Only one aromatic side chain, a tyrosine, sits in the patch of the bacterial flagellar secretion chaperone FliS considered here. Around it, on helices, lie two glutamates, an asparagine, a serine, an arginine and a run of greasy residues: leucines, a proline, an isoleucine and an alanine. A binder therefore meets acidic, polar and oily ground close together. Every structure and every outcome described below was computed, not measured.

The target, FliS (possibly one domain of it): MNGINTYKSVGADSASPHKLIQMLFDTYLVRIDQAITALENQNMNAKGTAISKALAIIGGLEEGLDLEKGGELAENLQSLYRYVRERLLVATDKNDVEELKKARDLIFPIKDAWDQIPAEYHNHQE

The binder was a nanobody, numbered sequentially along the chain shown. The starting design: QVQLVESGGGLVQAGGSLRLSCAASGSSFSFLKMGWYRQAPGKQRELVAAIRIDGNTKYADSVKGRFTLSRDNAKNTVYLQMNSLKPEDTAVYYCNVRKLGSYWGQGTQVTVSS

Co-folded model of the target and the binder:
Amino acid sequence: MNGINTYKSVGADSASPHKLIQMLFDTYLVRIDQAITALENQNMNAKGTAISKALAIIGGLEEGLDLEKGGELAENLQSLYRYVRERLLVATDKNDVEELKKARDLIFPIKDAWDQIPAEYHNHQE
Amino acid sequence: QVQLVESGGGLVQAGGSLRLSCAASGSSFSFLKMGWYRQAPGKQRELVAAIRIDGNTKYADSVKGRFTLSRDNAKNTVYLQMNSLKPEDTAVYYCNVRKLGSYWGQGTQVTVSS
Repeated sequence: MNGINTYKSVGADSASPHKLIQMLFDTYLVRIDQAITALENQNMNAKGTAISKALAIIGGLEEGLDLEKGGELAENLQSLYRYVRERLLVATDKNDVEELKKARDLIFPIKDAWDQIPAEYHNHQE
Repeated sequence: QVQLVESGGGLVQAGGSLRLSCAASGSSFSFLKMGWYRQAPGKQRELVAAIRIDGNTKYADSVKGRFTLSRDNAKNTVYLQMNSLKPEDTAVYYCNVRKLGSYWGQGTQVTVSS
């Protein structure tokens, strides 16, 4: 109800629609932490790989938005995902750990709110 | 807890300018959308201008070309430059910021004398 209609329905063959989005948020946060660790260890190959995977996840989250049913929240999230993509590109271009931390912090509240959606709504696809 | 500090209101003659600012504190993250609403006596609160985190901006038709909204994501601050002010712009201006929920300022009075 609150945020559940923000994303398009997906097949529930292996996981609920809610679980699929939750996994994307969780994985994004892991990739950002991996990128931070890689930069702190001056491992540019690992940094590039982690950021590339994080960018792909942000793209998937944006593509998954249902702008018709999600209303203003979906539009606000689209703007957020575009902004996060821009921040990740700046962070990798400048090797800037603080930009990576900001990109993590922009997503964490969204994930936290997603995790709090009551279980009775997790399989709602209307 | 989010706290909003509004400034820049006051009394100005028609044709003048004011710049409102609203700084959000108590949170380390940027807001998804920030903006200003206004309410004149006897009227409903109306959107003046709003700006999303990526810079996407929307203005009420009555203020387009005269008002400019901008935001500084690093400072969690939104600015409303109001030019060519008219008596009908007289209202209490409320800062609004949106994370997942909405937060409102206490309002700042703008009075435009003829």

In the starting model, the binder's Lys33, in CDR1, formed a salt bridge with target Glu72, while its neighbour Leu32 packed against Asn76 and Leu80. In CDR2, Arg52 paired with Glu75 and hydrogen-bonded to Asn76, Ile53 lay against Ser79, Leu80 and Tyr83, and Asp54 hydrogen-bonded to Ser79. Leu100, in CDR3, rested on Ala113. Each candidate below was compared with the working design, the best found up to that point.

The first candidate was Lys33Arg + Asp54Gln. Lys33 held the salt bridge with Glu72, and Asp54 held the hydrogen bond to Ser79. Relative to the working design, the pair was predicted to make the nanobody a poorer binder of the target, so neither change was kept. The model gave no reliable placement for the new side chains. Arginine keeps the positive charge but is bulkier, and glutamine gives up aspartate's negative charge; either may have hurt, and the pairing hides which.

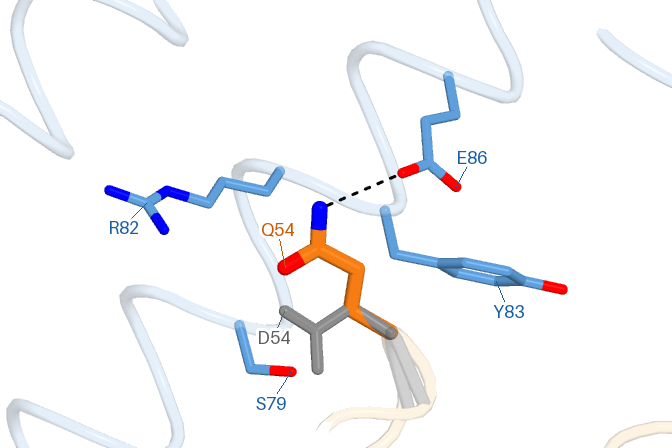
Asp54Gln in close-up, with the old side chain in grey, the new one in orange and target residues Ser79, Arg82, Tyr83 and Glu86 in blue. Throughout, dashed lines are the polar contacts of just the one model drawn; the discussion ignores those that don't recur across predictions.

Next came Asp54Glu + Asn56Tyr, both in CDR2. Asp54 still bonded to Ser79, whereas Asn56 only grazed that same serine. All told, the Asp54Glu + Asn56Tyr variant was predicted to bind the target far more weakly, and the working design stood. No trustworthy contacts could be read for either new residue. Glutamate has aspartate's charge on a longer side chain, so length may matter at position 54, though the large tyrosine could equally be to blame.

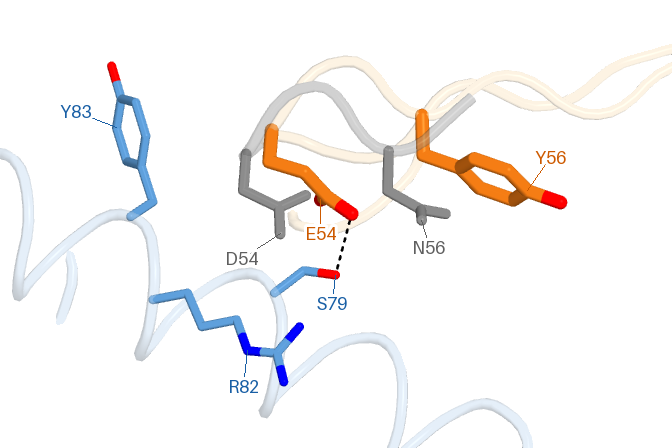
Asp54Glu and Asn56Tyr in close-up, with target residues Ser79, Arg82 and Tyr83.

A single change in CDR1 followed: Phe29Leu. Phe29 made only slight contact with target Asp105 and Pro109. Under the Phe29Leu variant, interaction with the target was predicted to be disfavoured, and phenylalanine stayed. The new leucine's position was uncertain. Leucine is oily but smaller and not aromatic, so the loss of the flat ring is a plausible cause.

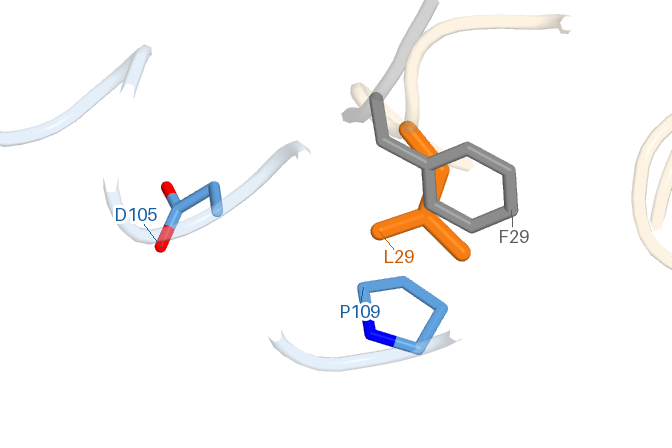
Phe29Leu in close-up, laid onto the earlier design's pose, with target residues Asp105 and Pro109.

The next candidate was Arg52His + Asp54Glu. Arg52 was among the busiest residues of the interface: it packed on Glu75 and Ser79, paired its charge with Glu75 and hydrogen-bonded to Asn76. Asp54 bonded to Ser79 as before. Relative to the working design, this pair was predicted to make the nanobody a far poorer binder of the target, and it was dropped. Neither replacement was placed with confidence. Histidine is smaller than arginine and mostly uncharged at neutral pH, which may have weakened the hold on Glu75, but the change at position 54 came along with it.

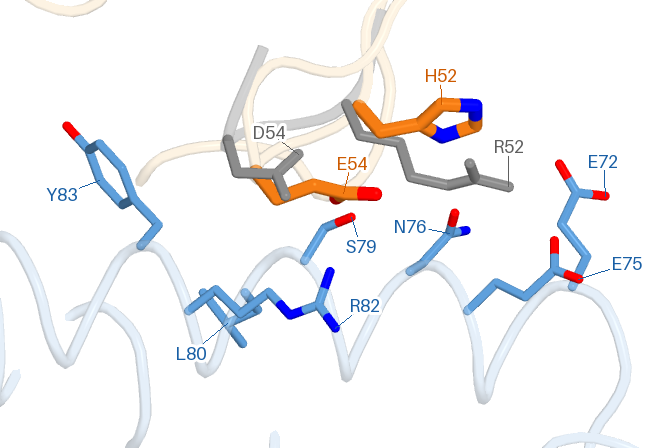
Arg52His and Asp54Glu in close-up, laid onto the earlier design's pose, with target residues Glu72, Glu75, Asn76, Ser79, Leu80, Arg82 and Tyr83.

Lys33Tyr was then tried alone. Lys33 was the partner of Glu72. All told, the Lys33Tyr variant was predicted to bind the target far more weakly, so the lysine remained. The tyrosine had no dependable pose. With nothing else altered, the setback belongs to this change, and the likeliest reason is that tyrosine has no positive charge to offer the glutamate.

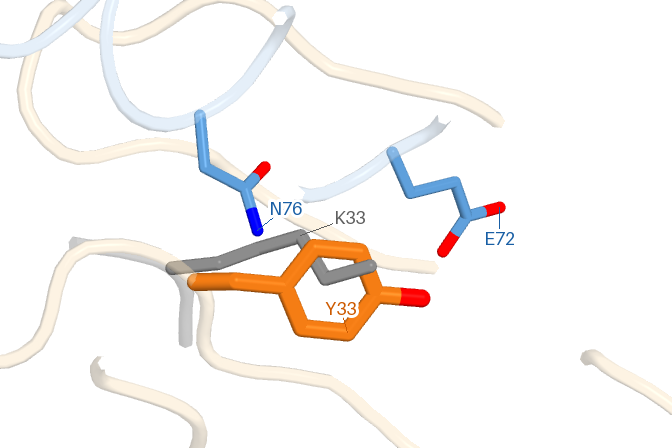
Lys33Tyr in close-up, with target residues Glu72 and Asn76.

Position 33 changed once more in Lys33Phe + Arg52Lys. Lys33 supplied the salt bridge with Glu72; Arg52 supplied the one with Glu75, plus its hydrogen bond to Asn76. Under the Lys33Phe + Arg52Lys variant, interaction with the target was predicted to be strongly disfavoured, and both original residues were retained. Contacts for the new pair could not be read securely. Phenylalanine, like tyrosine, leaves Glu72 without a charged partner, which may explain much of the loss, although the share due to Arg52Lys is unknown.

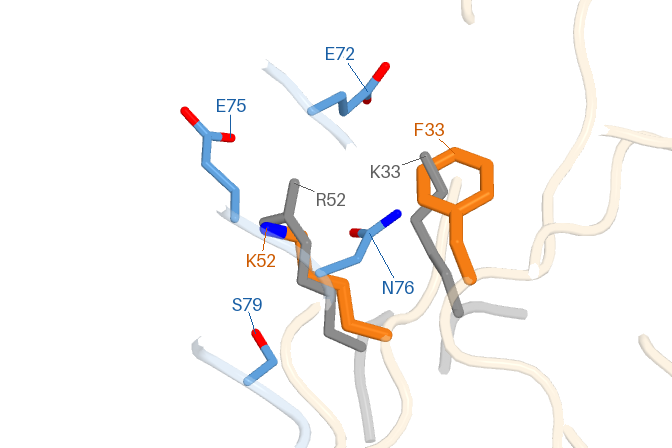
Lys33Phe and Arg52Lys in close-up, with target residues Glu72, Glu75, Asn76 and Ser79.

Attention moved to two residues with little to do: Ser30Val + Arg98Thr. Ser30, in CDR1, brushed target Leu106, and Arg98, in CDR3, brushed Asn76. Relative to the working design, Ser30Val + Arg98Thr was predicted to make the nanobody a better binder of the target, and both changes were carried forward. Val30 now packed properly on Leu106, while Thr98 touched Asn76 as lightly as arginine had. An oily side chain against an oily leucine is a sensible match, but the benefit cannot be credited to valine alone.

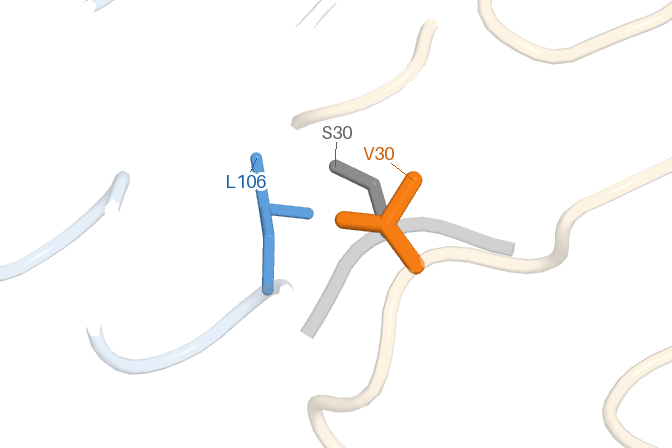
Ser30Val in close-up, with target residue Leu106.

On this new working design, the candidate was Ile53Trp + Asp54His. Ile53 nestled against Ser79, Leu80 and Tyr83, and Asp54 hydrogen-bonded to Ser79. All told, the Ile53Trp + Asp54His variant was predicted to bind the target far more weakly, and it was set aside. The model could not settle either new side chain. Tryptophan is oily but much larger than isoleucine, so crowding is possible; histidine also removes aspartate's negative charge. The two effects cannot be separated.

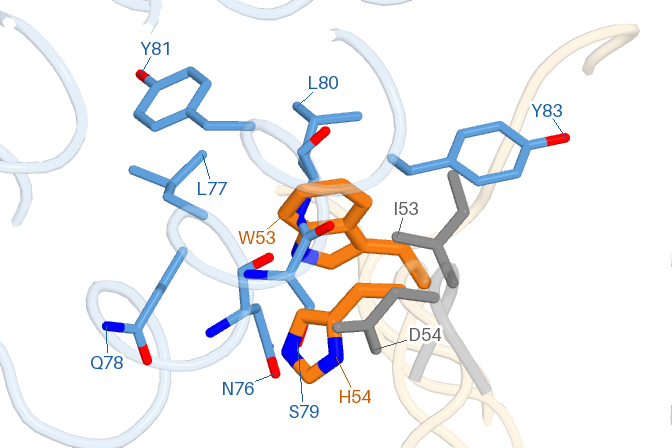
Ile53Trp and Asp54His in close-up, laid onto the earlier design's pose, with target residues Asn76, Leu77, Gln78, Ser79, Leu80, Tyr81 and Tyr83.

Ile53Ser tested the same position in isolation, replacing the isoleucine that covered Ser79, Leu80 and Tyr83. Under the Ile53Ser variant, interaction with the target was predicted to be strongly disfavoured, and isoleucine stayed. No firm contacts were seen for the serine. It is small and polar, so it probably could not replace the oily surface that isoleucine offered to Leu80 and Tyr83.

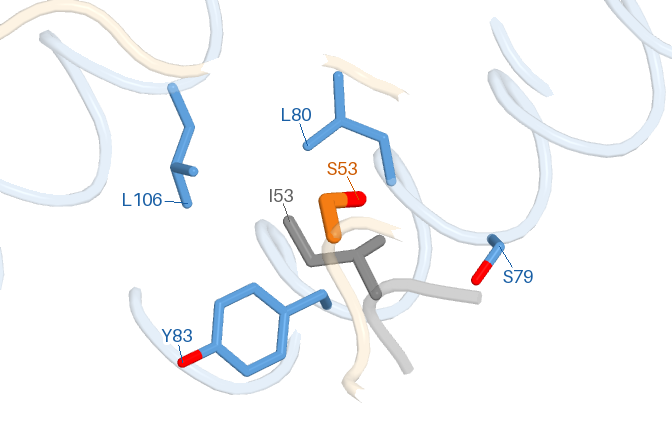
Ile53Ser in close-up, with target residues Ser79, Leu80, Tyr83 and Leu106.

In CDR1, Leu32Asn replaced the leucine that packed on Asn76 and Leu80. Relative to the working design, Leu32Asn was predicted to make the nanobody a far poorer binder of the target, and it was not kept. The asparagine's placement was unclear. It is similar in size to leucine but polar, which suggests that oiliness is what this position needs beside Leu80.

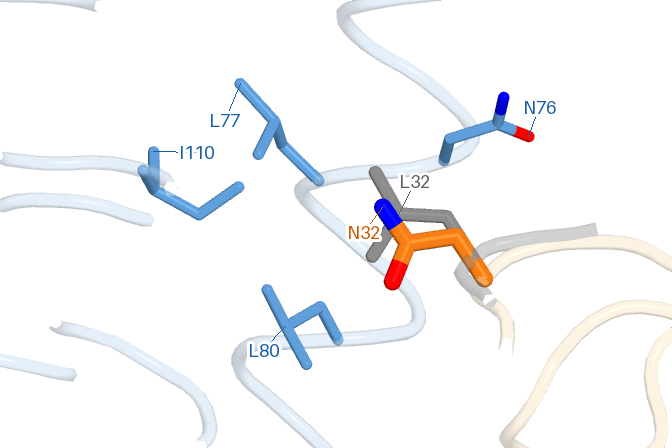
Leu32Asn in close-up, with target residues Asn76, Leu77, Leu80 and Ile110.

The following candidate was Phe29Tyr + Arg52Leu. In the working design, Phe29 packed on Pro109, and Arg52 had its packing on Glu75 and Ser79, its salt bridge with Glu75 and its hydrogen bond to Asn76. All told, the Phe29Tyr + Arg52Leu variant was predicted to bind the target more strongly, and both changes were adopted. Tyr29 still packed on Pro109, and Leu52 still packed on Glu75 and Ser79, though without arginine's polar links. Elsewhere, the backbones of Ile53 and Asp54 each gained a hydrogen bond to Ser79, and the binder's Lys58 formed a salt bridge with Glu75. These gains may have repaid the loss of arginine's bonds, but the contributions of the two changes remain tangled.

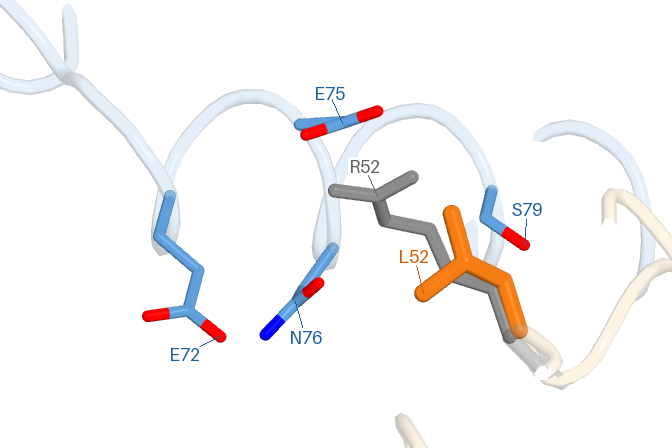
Arg52Leu in close-up, with target residues Glu72, Glu75, Asn76 and Ser79.

Lys99Ser, in CDR3, concerned a lysine with no lasting contact with the target. Under the Lys99Ser variant, interaction with the target was predicted to be strongly favoured, and serine joined the working design. Ser99 made no steady contact either. Meanwhile, Val30 shifted its packing from Leu106 to Pro109 and Ile110, and Lys33 added packing on Glu72; Tyr29 lost its packing on Pro109, and Leu52 lost its packing on Glu75. The change stood alone, so the gain is its own, but the contacts do not explain directly how it arose.

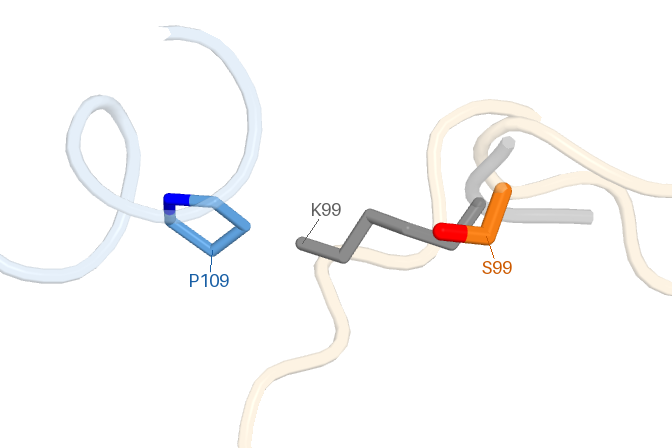
Lys99Ser in close-up, with target residue Pro109.

Lys58Tyr + Thr98Ile came next. By this stage Lys58 only skimmed Glu75, and Thr98 only skimmed Glu72 and Asn76. Relative to the working design, the pair was predicted to make the nanobody a far poorer binder of the target, and it was rejected. Neither new residue had a reliable position. Tyrosine removes a positive charge near Glu75, and isoleucine puts an oily side chain near a glutamate and an asparagine; either could contribute.

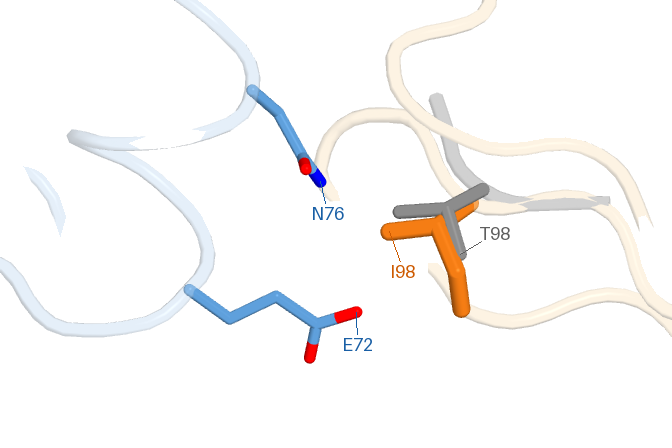
Thr98Ile in close-up, laid onto the earlier design's pose, with target residues Glu72 and Asn76.

Two CDR1 residues changed in Val30Tyr + Lys33Leu. Val30 packed on Pro109 and Ile110; Lys33 packed on Glu72 and Asn76 and kept its salt bridge with Glu72. All told, the Val30Tyr + Lys33Leu variant was predicted to bind the target far more weakly, so valine and lysine stayed. No secure contacts emerged. Leucine cannot pair with Glu72, in keeping with the earlier loss from Lys33Tyr alone, while the effect of the bulkier Tyr30 is unresolved.

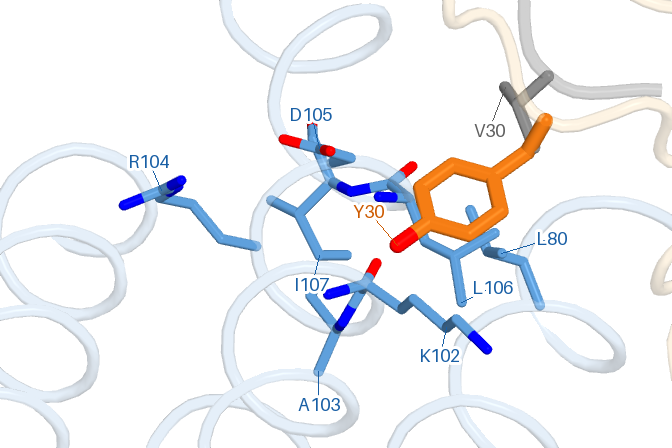
Val30Tyr in close-up, laid onto the earlier design's pose, with target residues Leu80, Lys102, Ala103, Arg104, Asp105, Leu106 and Ile107.

Val30Asp + Thr98Leu altered the valine lying on Pro109 and Ile110 and the threonine lightly touching Glu72 and Asn76. Under the Val30Asp + Thr98Leu variant, interaction with the target was predicted to be strongly disfavoured, and the working design was unchanged. The new side chains could not be placed dependably. A charged aspartate is a poor match for proline and isoleucine, which may account for part of the loss; Thr98Leu may account for some too.

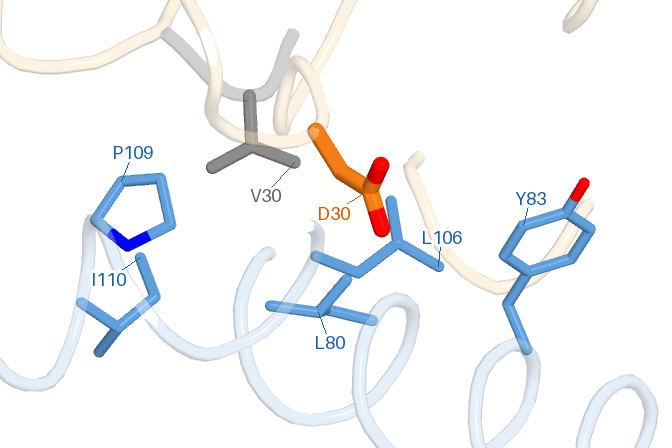
Val30Asp in close-up, laid onto the earlier design's pose, with target residues Leu80, Tyr83, Leu106, Pro109 and Ile110.

Ser28Tyr + Lys58His involved two marginal residues: Ser28 grazed Pro109, and Lys58 grazed Glu75. Relative to the working design, the pair was predicted to make the nanobody a poorer binder of the target, and it was not adopted. Tyr28 touched Pro109 no more firmly than serine had, and His58 lost any steady contact. Weaker positive charge near Glu75 may have played a part, but such faint contacts explain little.

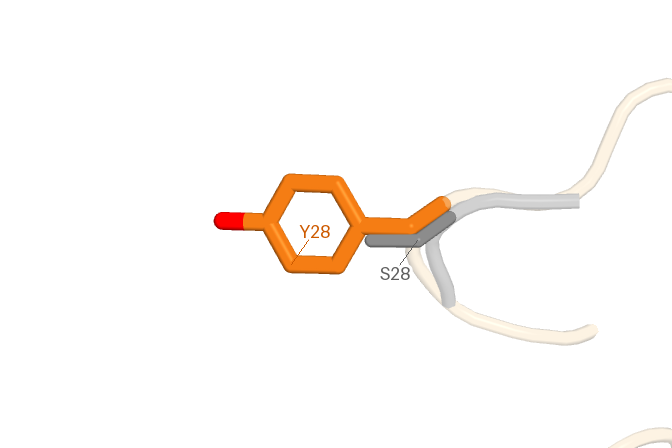
Ser28Tyr in close-up, with no target residue near enough to be drawn.

The best design overall was therefore the one reached with Lys99Ser, predicted to bind far more strongly than the start. It carried five changes: Phe29Tyr, Ser30Val, Arg52Leu, Arg98Thr and Lys99Ser.

The final design: QVQLVESGGGLVQAGGSLRLSCAASGSSYVFLKMGWYRQAPGKQRELVAAILIDGNTKYADSVKGRFTLSRDNAKNTVYLQMNSLKPEDTAVYYCNVTSLGSYWGQGTQVTVSS

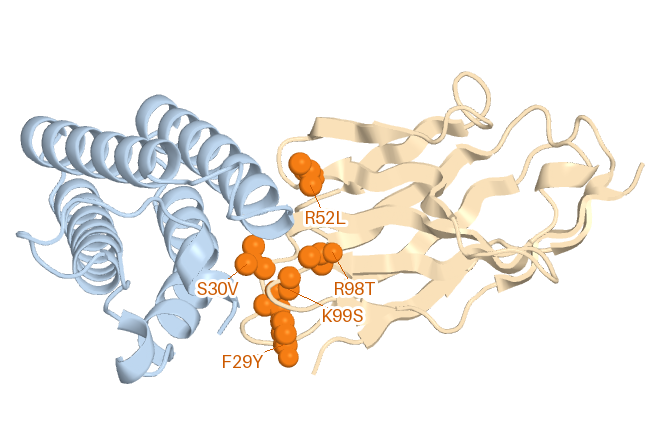
The whole final complex, with the target in pale blue, the binder in pale orange and the side chains that differ from the start as orange spheres.

For this target, the predictions favour a binder with a few oily anchors around one well-placed positive charge. Lysine at position 33 answered Glu72, and every replacement lost ground; only tyrosine was tested alone there, so the verdict on arginine is less certain. Position 32 favoured an oily leucine beside Leu80, and position 53 a mid-sized oily isoleucine against Leu80 and Tyr83: serine failed there alone, tryptophan only in company. Aspartate at position 54 bonded to Ser79, and glutamine, glutamate and histidine all accompanied losses, though never by themselves.

Position 30 seemed to suit valine, facing Pro109 and Ile110, better than tyrosine or aspartate, and position 29 seemed to prefer an aromatic ring to leucine. At position 52, leucine served in the better design despite giving up a salt bridge, a reminder that a visible bond is not always indispensable. In CDR3, Leu100 packed on Ile110 in the final model, and serine was clearly favoured over lysine at position 99, for reasons the contacts leave open. What the predictions advise against is removing the charge facing Glu72 or putting polar side chains at the oily anchors. They also urge caution about oily residues at position 98 and the loss of lysine at position 58, where the evidence comes only from paired changes.